Designing a minibinder against a DUF6795 domain

The target was a DUF6795 domain-containing protein from Cellvibrionales, of which this sequence may represent a single domain: MSIAELGRSSVFSAVEVVLTRGGEPVVGAEVTRVSEWQKQQTEKAVTDSEGKFSFPALFENSLAGVLPFTEFVASQQILVQVGVESFEIWVNGKRSPKNNSELGGVPIKLSCELNEDVRLVENFGSLLVTNCRW

Its site consisted of strands and adjoining loops, with hydrophobic side chains set among polar and charged ones. The starting design was a helical minibinder of 80 residues: SDGLFDDAEELFEEMFPGAPDAIKKLFRYAVKRAREDFREEFGDDDDRASQFRFFERYTRRRFSKYLSREDFERFIRELQ

Co-folded model of the target and the binder:
Amino acid sequence: MSIAELGRSSVFSAVEVVLTRGGEPVVGAEVTRVSEWQKQQTEKAVTDSEGKFSFPALFENSLAGVLPFTEFVASQQILVQVGVESFEIWVNGKRSPKNNSELGGVPIKLSCELNEDVRLVENFGSLLVTNCRW
Amino acid sequence: SDGLFDDAEELFEEMFPGAPDAIKKLFRYAVKRAREDFREEFGDDDDRASQFRFFERYTRRRFSKYLSREDFERFIRELQ
Repeated sequence: MSIAELGRSSVFSAVEVVLTRGGEPVVGAEVTRVSEWQKQQTEKAVTDSEGKFSFPALFENSLAGVLPFTEFVASQQILVQVGVESFEIWVNGKRSPKNNSELGGVPIKLSCELNEDVRLVENFGSLLVTNCRW
Repeated sequence: SDGLFDDAEELFEEMFPGAPDAIKKLFRYAVKRAREDFREEFGDDDDRASQFRFFERYTRRRFSKYLSREDFERFIRELQ
């Protein structure tokens, strides 16, 4: 039984990312995760020597007066800053409160190449714009 | 010509200024892809009615889930 099934909603599931540019690890880049269901939350990370970063799963309880049968939409963004350049590697409207629903129930483990253009991914029941692969 | 598609971007910002930033970005990307797919299928057809029929079908399938039914239908009505 997931945390979401115990009365909490998954706003942005845990992510693990390997970030590359031209096939090389992007080291020391500032990464910002922005999430919003009932309130906006911002988290920061820095890529390590292998170009890796991660964020833990983010959950929220329903606010008083929010009915459980209203449609769930949680907005999600992951932004990478390399010097003066900014990249949006993940923009999504999460449509299910279930943990890991973003990619159909599997953990979010991504390889993201900054030189790739973003594409539209819609086969998981939401509208996801990303240049990442899994 | 991209007149209908430009109008859609402008109208969305006017009607829904309080939408979350990610939702606004998703809408702009949806319009960009609709414009590209329309041009691929119909070339430089600048007939507004043709653009609108394509755009409405495209966004209803892909984006309508991010607005209430009432808001989406109002947006489509105002765009037409």

All structures and binding outcomes described here came from computation, not from measurement. The binder initially met the target through helices 2 and 3. Each candidate was made from, and compared with, the best design so far, called the parent sequence.

(1) Ala22→Leu and Leu26→Trp, both in helix 2, gave a large predicted loss. In the parent sequence, Ala22 had rested against the target's Ser75 and Gln77, and Leu26 against its Val91, Asn92, Leu127 and Val129. The candidate could not be placed on the target with confidence. The added bulk may have held the helix away from the surface, although neither edit was tested alone.

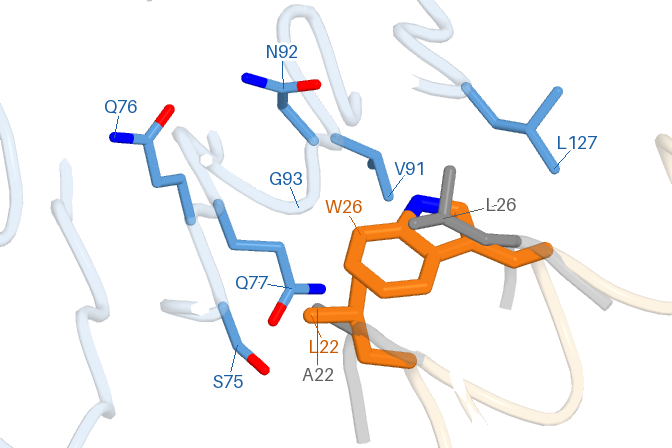
Ala22→Leu and Leu26→Trp near target Ser75, Gln77, Val91 and Leu127, with old side chains in gray, new ones in orange and target residues in blue. Only one of the repeated predictions is pictured each time, with dashes for its possible hydrogen bonds; the description keeps to bonds found in a majority of the models.

(2) Glu13→Asp, in helix 1, left the score about level. Neither side chain kept any contact with the target, and the edit preserved the negative charge. The parent sequence was retained.

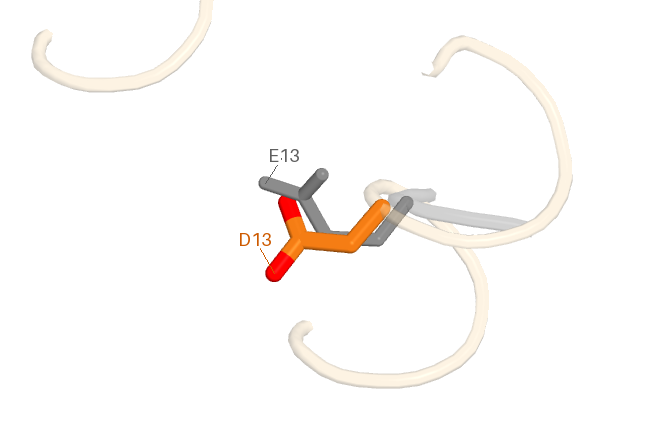
Glu13→Asp, with no target residue close enough to draw.

(3) With Thr59→Ser, in helix 3, predicted binding was essentially unchanged. The edit removed a methyl group from a residue that did not engage the target before or after, and it was not kept.

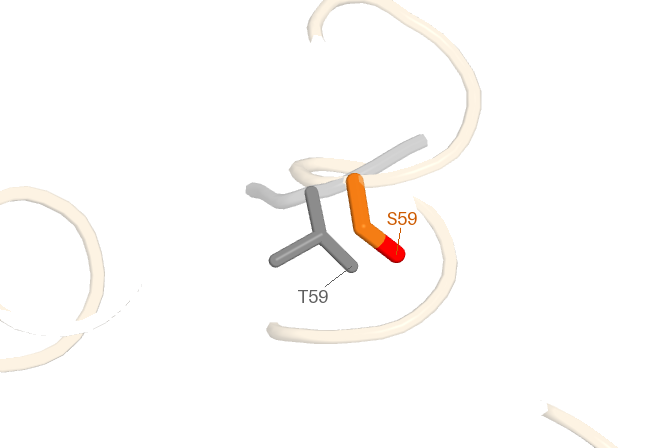
Thr59→Ser, with no target residue in drawing range.

(4) A candidate combining Ala30→Leu in helix 2 with Thr59→Ser and Arg61→Glu in helix 3 was superior by the score. Ala30 had made no steady contact, whereas Leu30 just reached the target's Leu127, and the binder's unedited Phe63 now packed against that leucine too. Positions 59 and 61 stayed out of the interface. Better burial of Leu127 was a plausible explanation, but although Ser59 alone had been neutral, the effects of Leu30 and Glu61 could not be separated. All three edits entered the parent sequence.

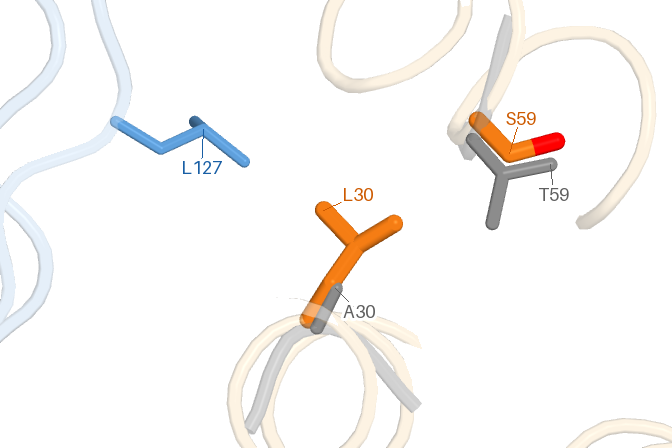
Ala30→Leu and Thr59→Ser, shown with target Leu127.

(5) Glu9→Val, in helix 1, brought neither a predicted gain nor a loss. It replaced a charged side chain with a hydrophobic one, but neither had a steady partner on the target. Glu9 was kept.

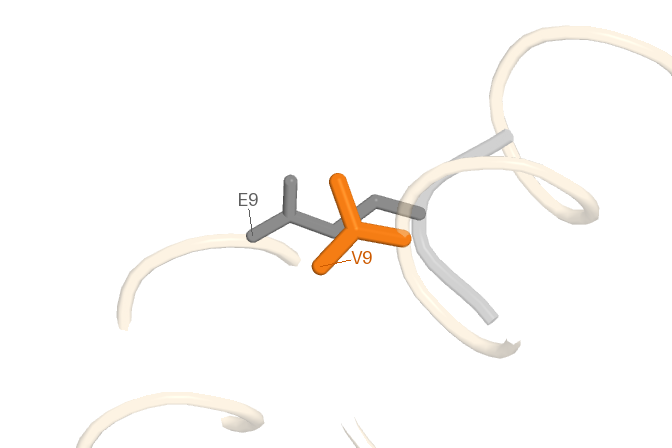
Glu9→Val, with no target residue near enough to show.

(6) The edit Tyr66→His, in helix 3, was far inferior by the score. Tyrosine had packed against the target's Val73, Gly93, Arg95 and Leu127 and hydrogen-bonded to the backbone of Gly93 and Leu127. Histidine lay against target Gly93, Arg95 and Ser126 without those bonds, and binder Phe63 lost its hold on Leu127. New contacts elsewhere, including a hydrogen bond from binder Tyr29 to target Glu88, did not compensate. The smaller, more polar ring probably could not both cover the hydrophobic residues and reach the backbone.

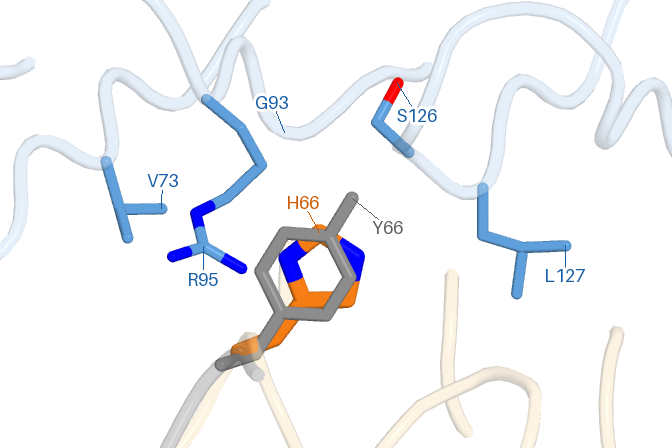
Tyr66→His among target Val73, Gly93, Arg95, Ser126 and Leu127.

(7) Gly3→Ser in the N-terminal loop, Glu40→Arg in helix 2 and Glu56→Asp in helix 3 together scored much like the parent sequence. None of these positions held a contact with the target in either design. The binder's Lys65 came close to the target's Arg95, a pairing of like charges, without an evident net cost. The edits were not carried forward.

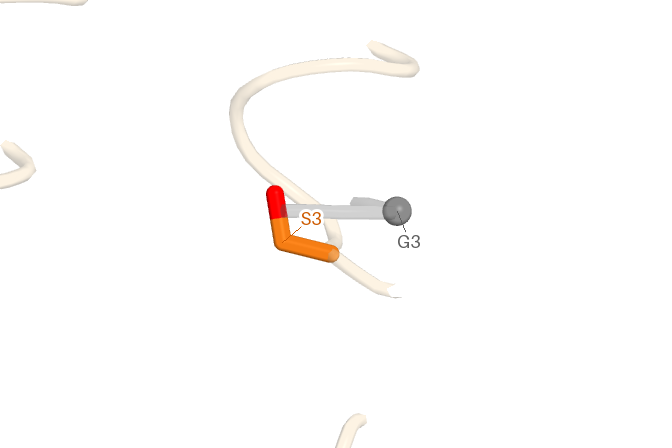
Gly3→Ser, with no target residue close enough to appear.

(8) A predicted gain followed from Pro20→Ser, in the loop before helix 2, together with Lys65→Gly in helix 3. Proline had only grazed the target's Glu36 and Ser75, whereas serine hydrogen-bonded to Ser75. Lysine had packed on target Arg95 and bonded to the backbone of Gly125, while glycine merely brushed Val73 and Arg95. The binder's Asp21 also took over from Lys25 as hydrogen-bond partner to target Gln77. The benefit may have come from the new polar contacts, from removing a positive charge beside an arginine, or from both. The candidate became the parent sequence.

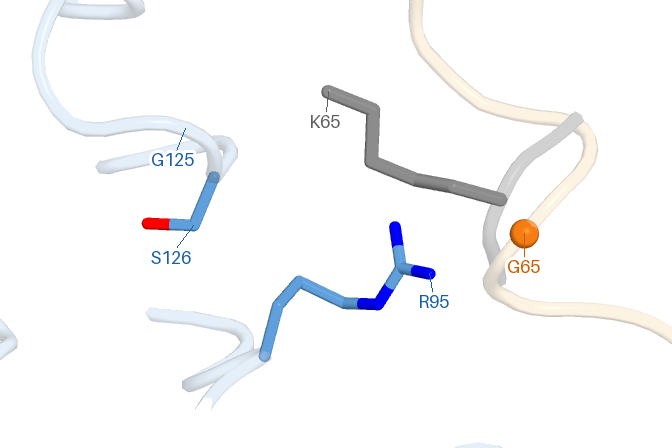
Lys65→Gly beside target Arg95, Gly125 and Ser126.

(9) Arg33→Asp in helix 2, paired with Phe63→Val in helix 3, made little difference to the score. Arginine had formed a salt bridge with the target's Glu122 and a hydrogen bond to the backbone of Leu120; aspartate kept only the packing on Leu120. Valine lost the contact that phenylalanine had made with target Leu127. Elsewhere, binder Ser64 gained a backbone hydrogen bond with target Arg95, and Lys25 replaced Asp21 at target Gln77, while Asp21 left the like-charged Glu88 of the target. These shifts may have offset the losses, or the lost contacts may have mattered little. The parent sequence stood.

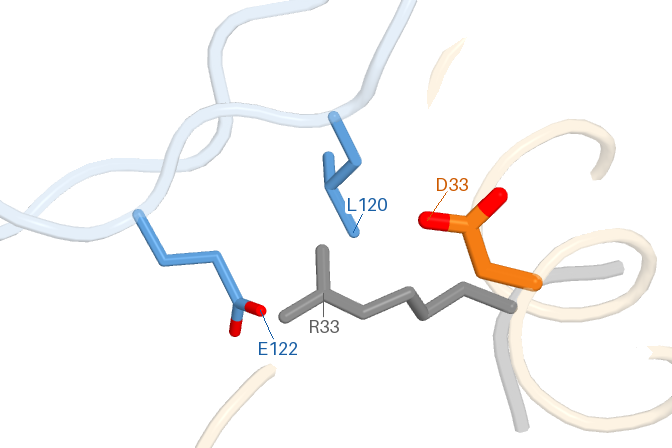
Arg33→Asp next to target Leu120 and Glu122.

(10) Lys25→Asn, in helix 2, produced a predicted loss. Lysine had packed along the target's Glu88 and formed a salt bridge with it, which the shorter, neutral asparagine replaced with a hydrogen bond. Binder Asp21 also lost its bond to target Gln77, though Ile23 gained packing on target Ser75. The result suggested that a complementary charge served Glu88 better than a hydrogen bond alone.

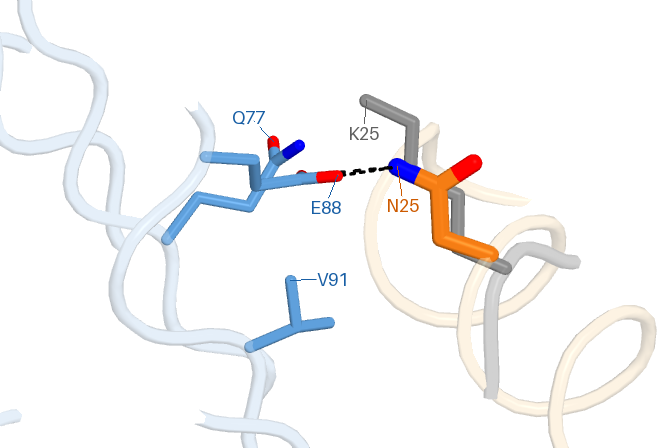
Lys25→Asn near target Gln77, Glu88 and Val91.

(11) The candidate carrying Asp21→Asn, Ile23→Glu and Tyr29→Glu, all in helix 2, was far inferior by the score. The binder adopted a different pose, in which Asn21 lacked the hydrogen bond that aspartate had made to target Gln77. Ile23 had lightly touched the target's Val73 and Ser75, but Glu23 bonded to Gln77 and pressed against the like-charged Glu88. Position 29 moved from target Val118 and Val129 to Leu120. Placing acidic groups at a hydrophobic and acidic surface may have been unfavorable, but no single edit could be blamed.

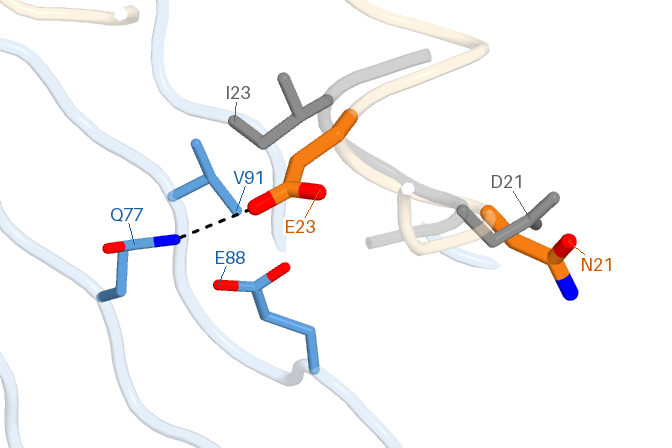
Ile23→Glu and Asp21→Asn near target Gln77, Glu88 and Val91, with the old binder laid onto the new pose.

(12) Leu26→Phe in helix 2 and Tyr66→Ile in helix 3 resulted in a large predicted loss. Phe26 touched the same target residues as leucine had, but the overall pose changed. Ile66 lay against the target's Ser75, Gln77 and Val91, away from the site where tyrosine had bonded to the backbone. Isoleucine has no side-chain hydrogen-bonding group, so the result was consistent with a need for tyrosine, although the larger residue at position 26 may also have contributed.

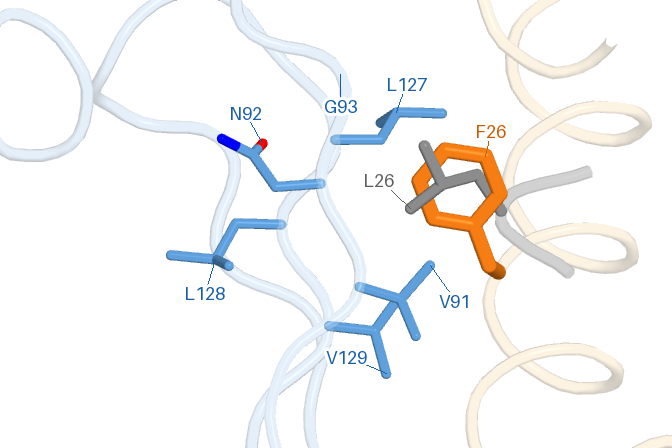
Leu26→Phe against target Val91, Asn92, Leu127 and Val129.

(13) Ser20→Tyr in the loop, with Ala22→Val and Tyr29→Leu in helix 2, likewise gave a large predicted loss. Tyr20 packed on the target's Glu36 and gave up serine's hydrogen bond to Ser75. Val22 still met target Ser75 and Gln77, and Leu29 kept target Val129 but not Val118. Binder Asp21 lost its bond to target Gln77, and Leu26 its contact with target Asn92. Larger residues at positions 20 and 22 may have unseated the start of the helix, though the three edits were not separated.

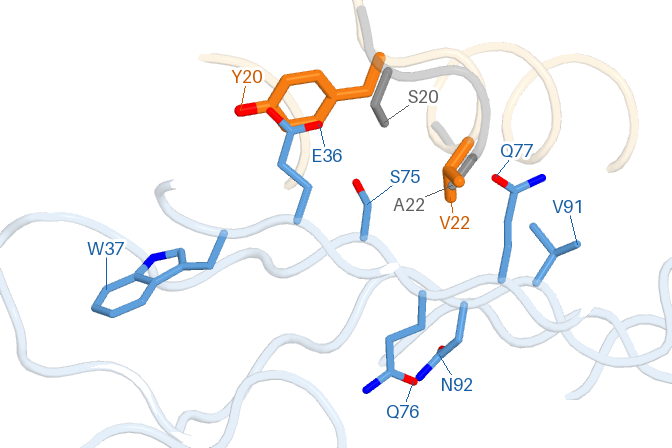
Ala22→Val and Ser20→Tyr near target Glu36, Ser75 and Gln77.

(14) By the score, Leu26→Gln in helix 2 was far inferior to the parent sequence. Glutamine kept contact with the target's Asn92 and Leu127 and added a hydrogen bond to the Leu127 backbone, but no longer packed on Val91 or Val129. Binder Leu30 settled against Leu127, while Ser20 and Asp21 lost their bonds to target Ser75 and Gln77. As a lone edit, this was the clearest sign that position 26 needed a hydrophobic side chain: a new hydrogen bond apparently could not repay the lost packing.

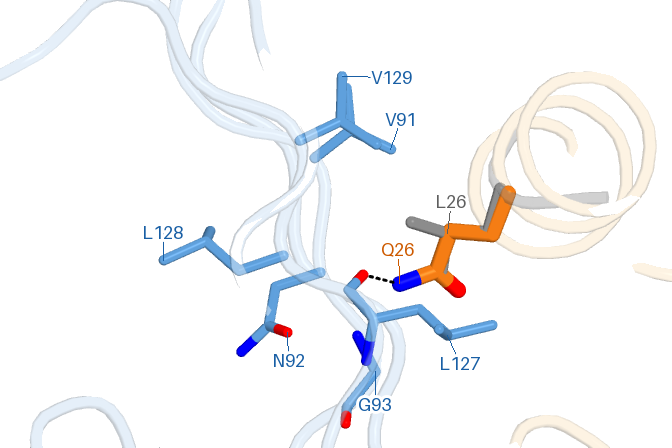
Leu26→Gln among target Val91, Asn92, Leu127 and Val129.

(15) Asp21→Leu and Leu26→Phe, both in helix 2, led to a large predicted loss. No reliable pose emerged, so new contacts could not be assigned. Leucine could not reproduce aspartate's hydrogen bond to target Gln77, and phenylalanine may have fitted poorly between the target's Val91, Leu127 and Val129. Every candidate with an aromatic residue at position 26 had fared badly, but each had also carried a second edit.

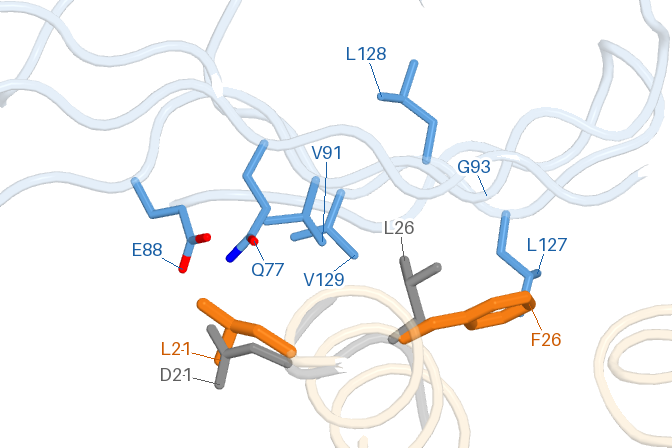
Leu26→Phe and Asp21→Leu near target Gln77, Glu88, Val91 and Leu127, with the candidate laid onto the earlier design's pose.

(16) Tyr29→Ala, in helix 2, yielded a predicted gain. Tyrosine had packed on the target's Val118 and Val129, whereas alanine only skimmed Leu120 and Val129. This reduced contact did not itself explain the improvement; possibly a small side chain let the helix sit more comfortably. Glutamate and leucine had appeared here only alongside other edits, so their own effects remained unknown. Ala29 was kept.

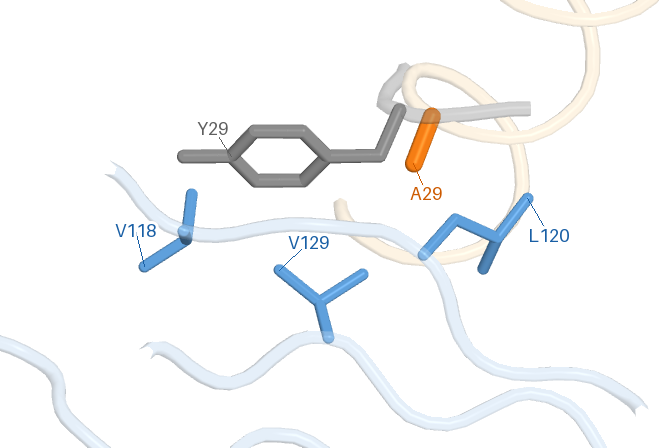
Tyr29→Ala beside target Val118, Leu120 and Val129.

Candidate 16 was the best design overall, far superior to the start by the score and with a confidently predicted interface. It carried Pro20→Ser, Tyr29→Ala, Ala30→Leu, Thr59→Ser, Arg61→Glu and Lys65→Gly, giving the sequence: SDGLFDDAEELFEEMFPGASDAIKKLFRALVKRAREDFREEFGDDDDRASQFRFFERYSRERFSGYLSREDFERFIRELQ

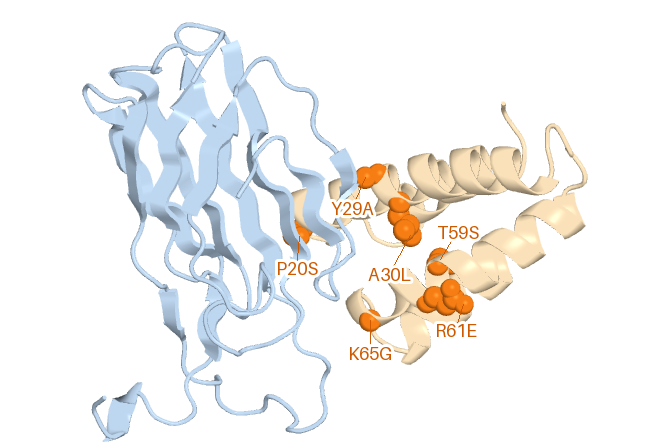
The final complex, with the target in pale blue, the binder in pale orange and side chains that differ from the start as orange spheres.

For this target, the predictions favored an interface built on binder Leu26, filling the hydrophobic patch of Val91, Leu127 and Val129, and binder Tyr66, combining ring packing with hydrogen bonds to the target backbone at Gly93 and Leu127. They also favored a positive residue at binder position 25, opposite target Glu88, and alanine over tyrosine at position 29. With less certainty, they favored small or polar binder residues at the start of helix 2 (Ser20, Asp21 and Ala22) facing target Ser75 and Gln77, together with Leu30 beside target Leu127 and Gly65 beside target Arg95. Binder Arg33 and Arg62 paired with target Glu122 and binder Phe63 packed on Leu127, although Arg33 and Phe63 could be replaced together at little predicted cost. The changes to avoid were a polar residue at position 26, replacement of Tyr66, loss of the charge at 25 and, more tentatively, added bulk at 20, 22 or 26. Edits confined to positions away from the interface offered no predicted benefit.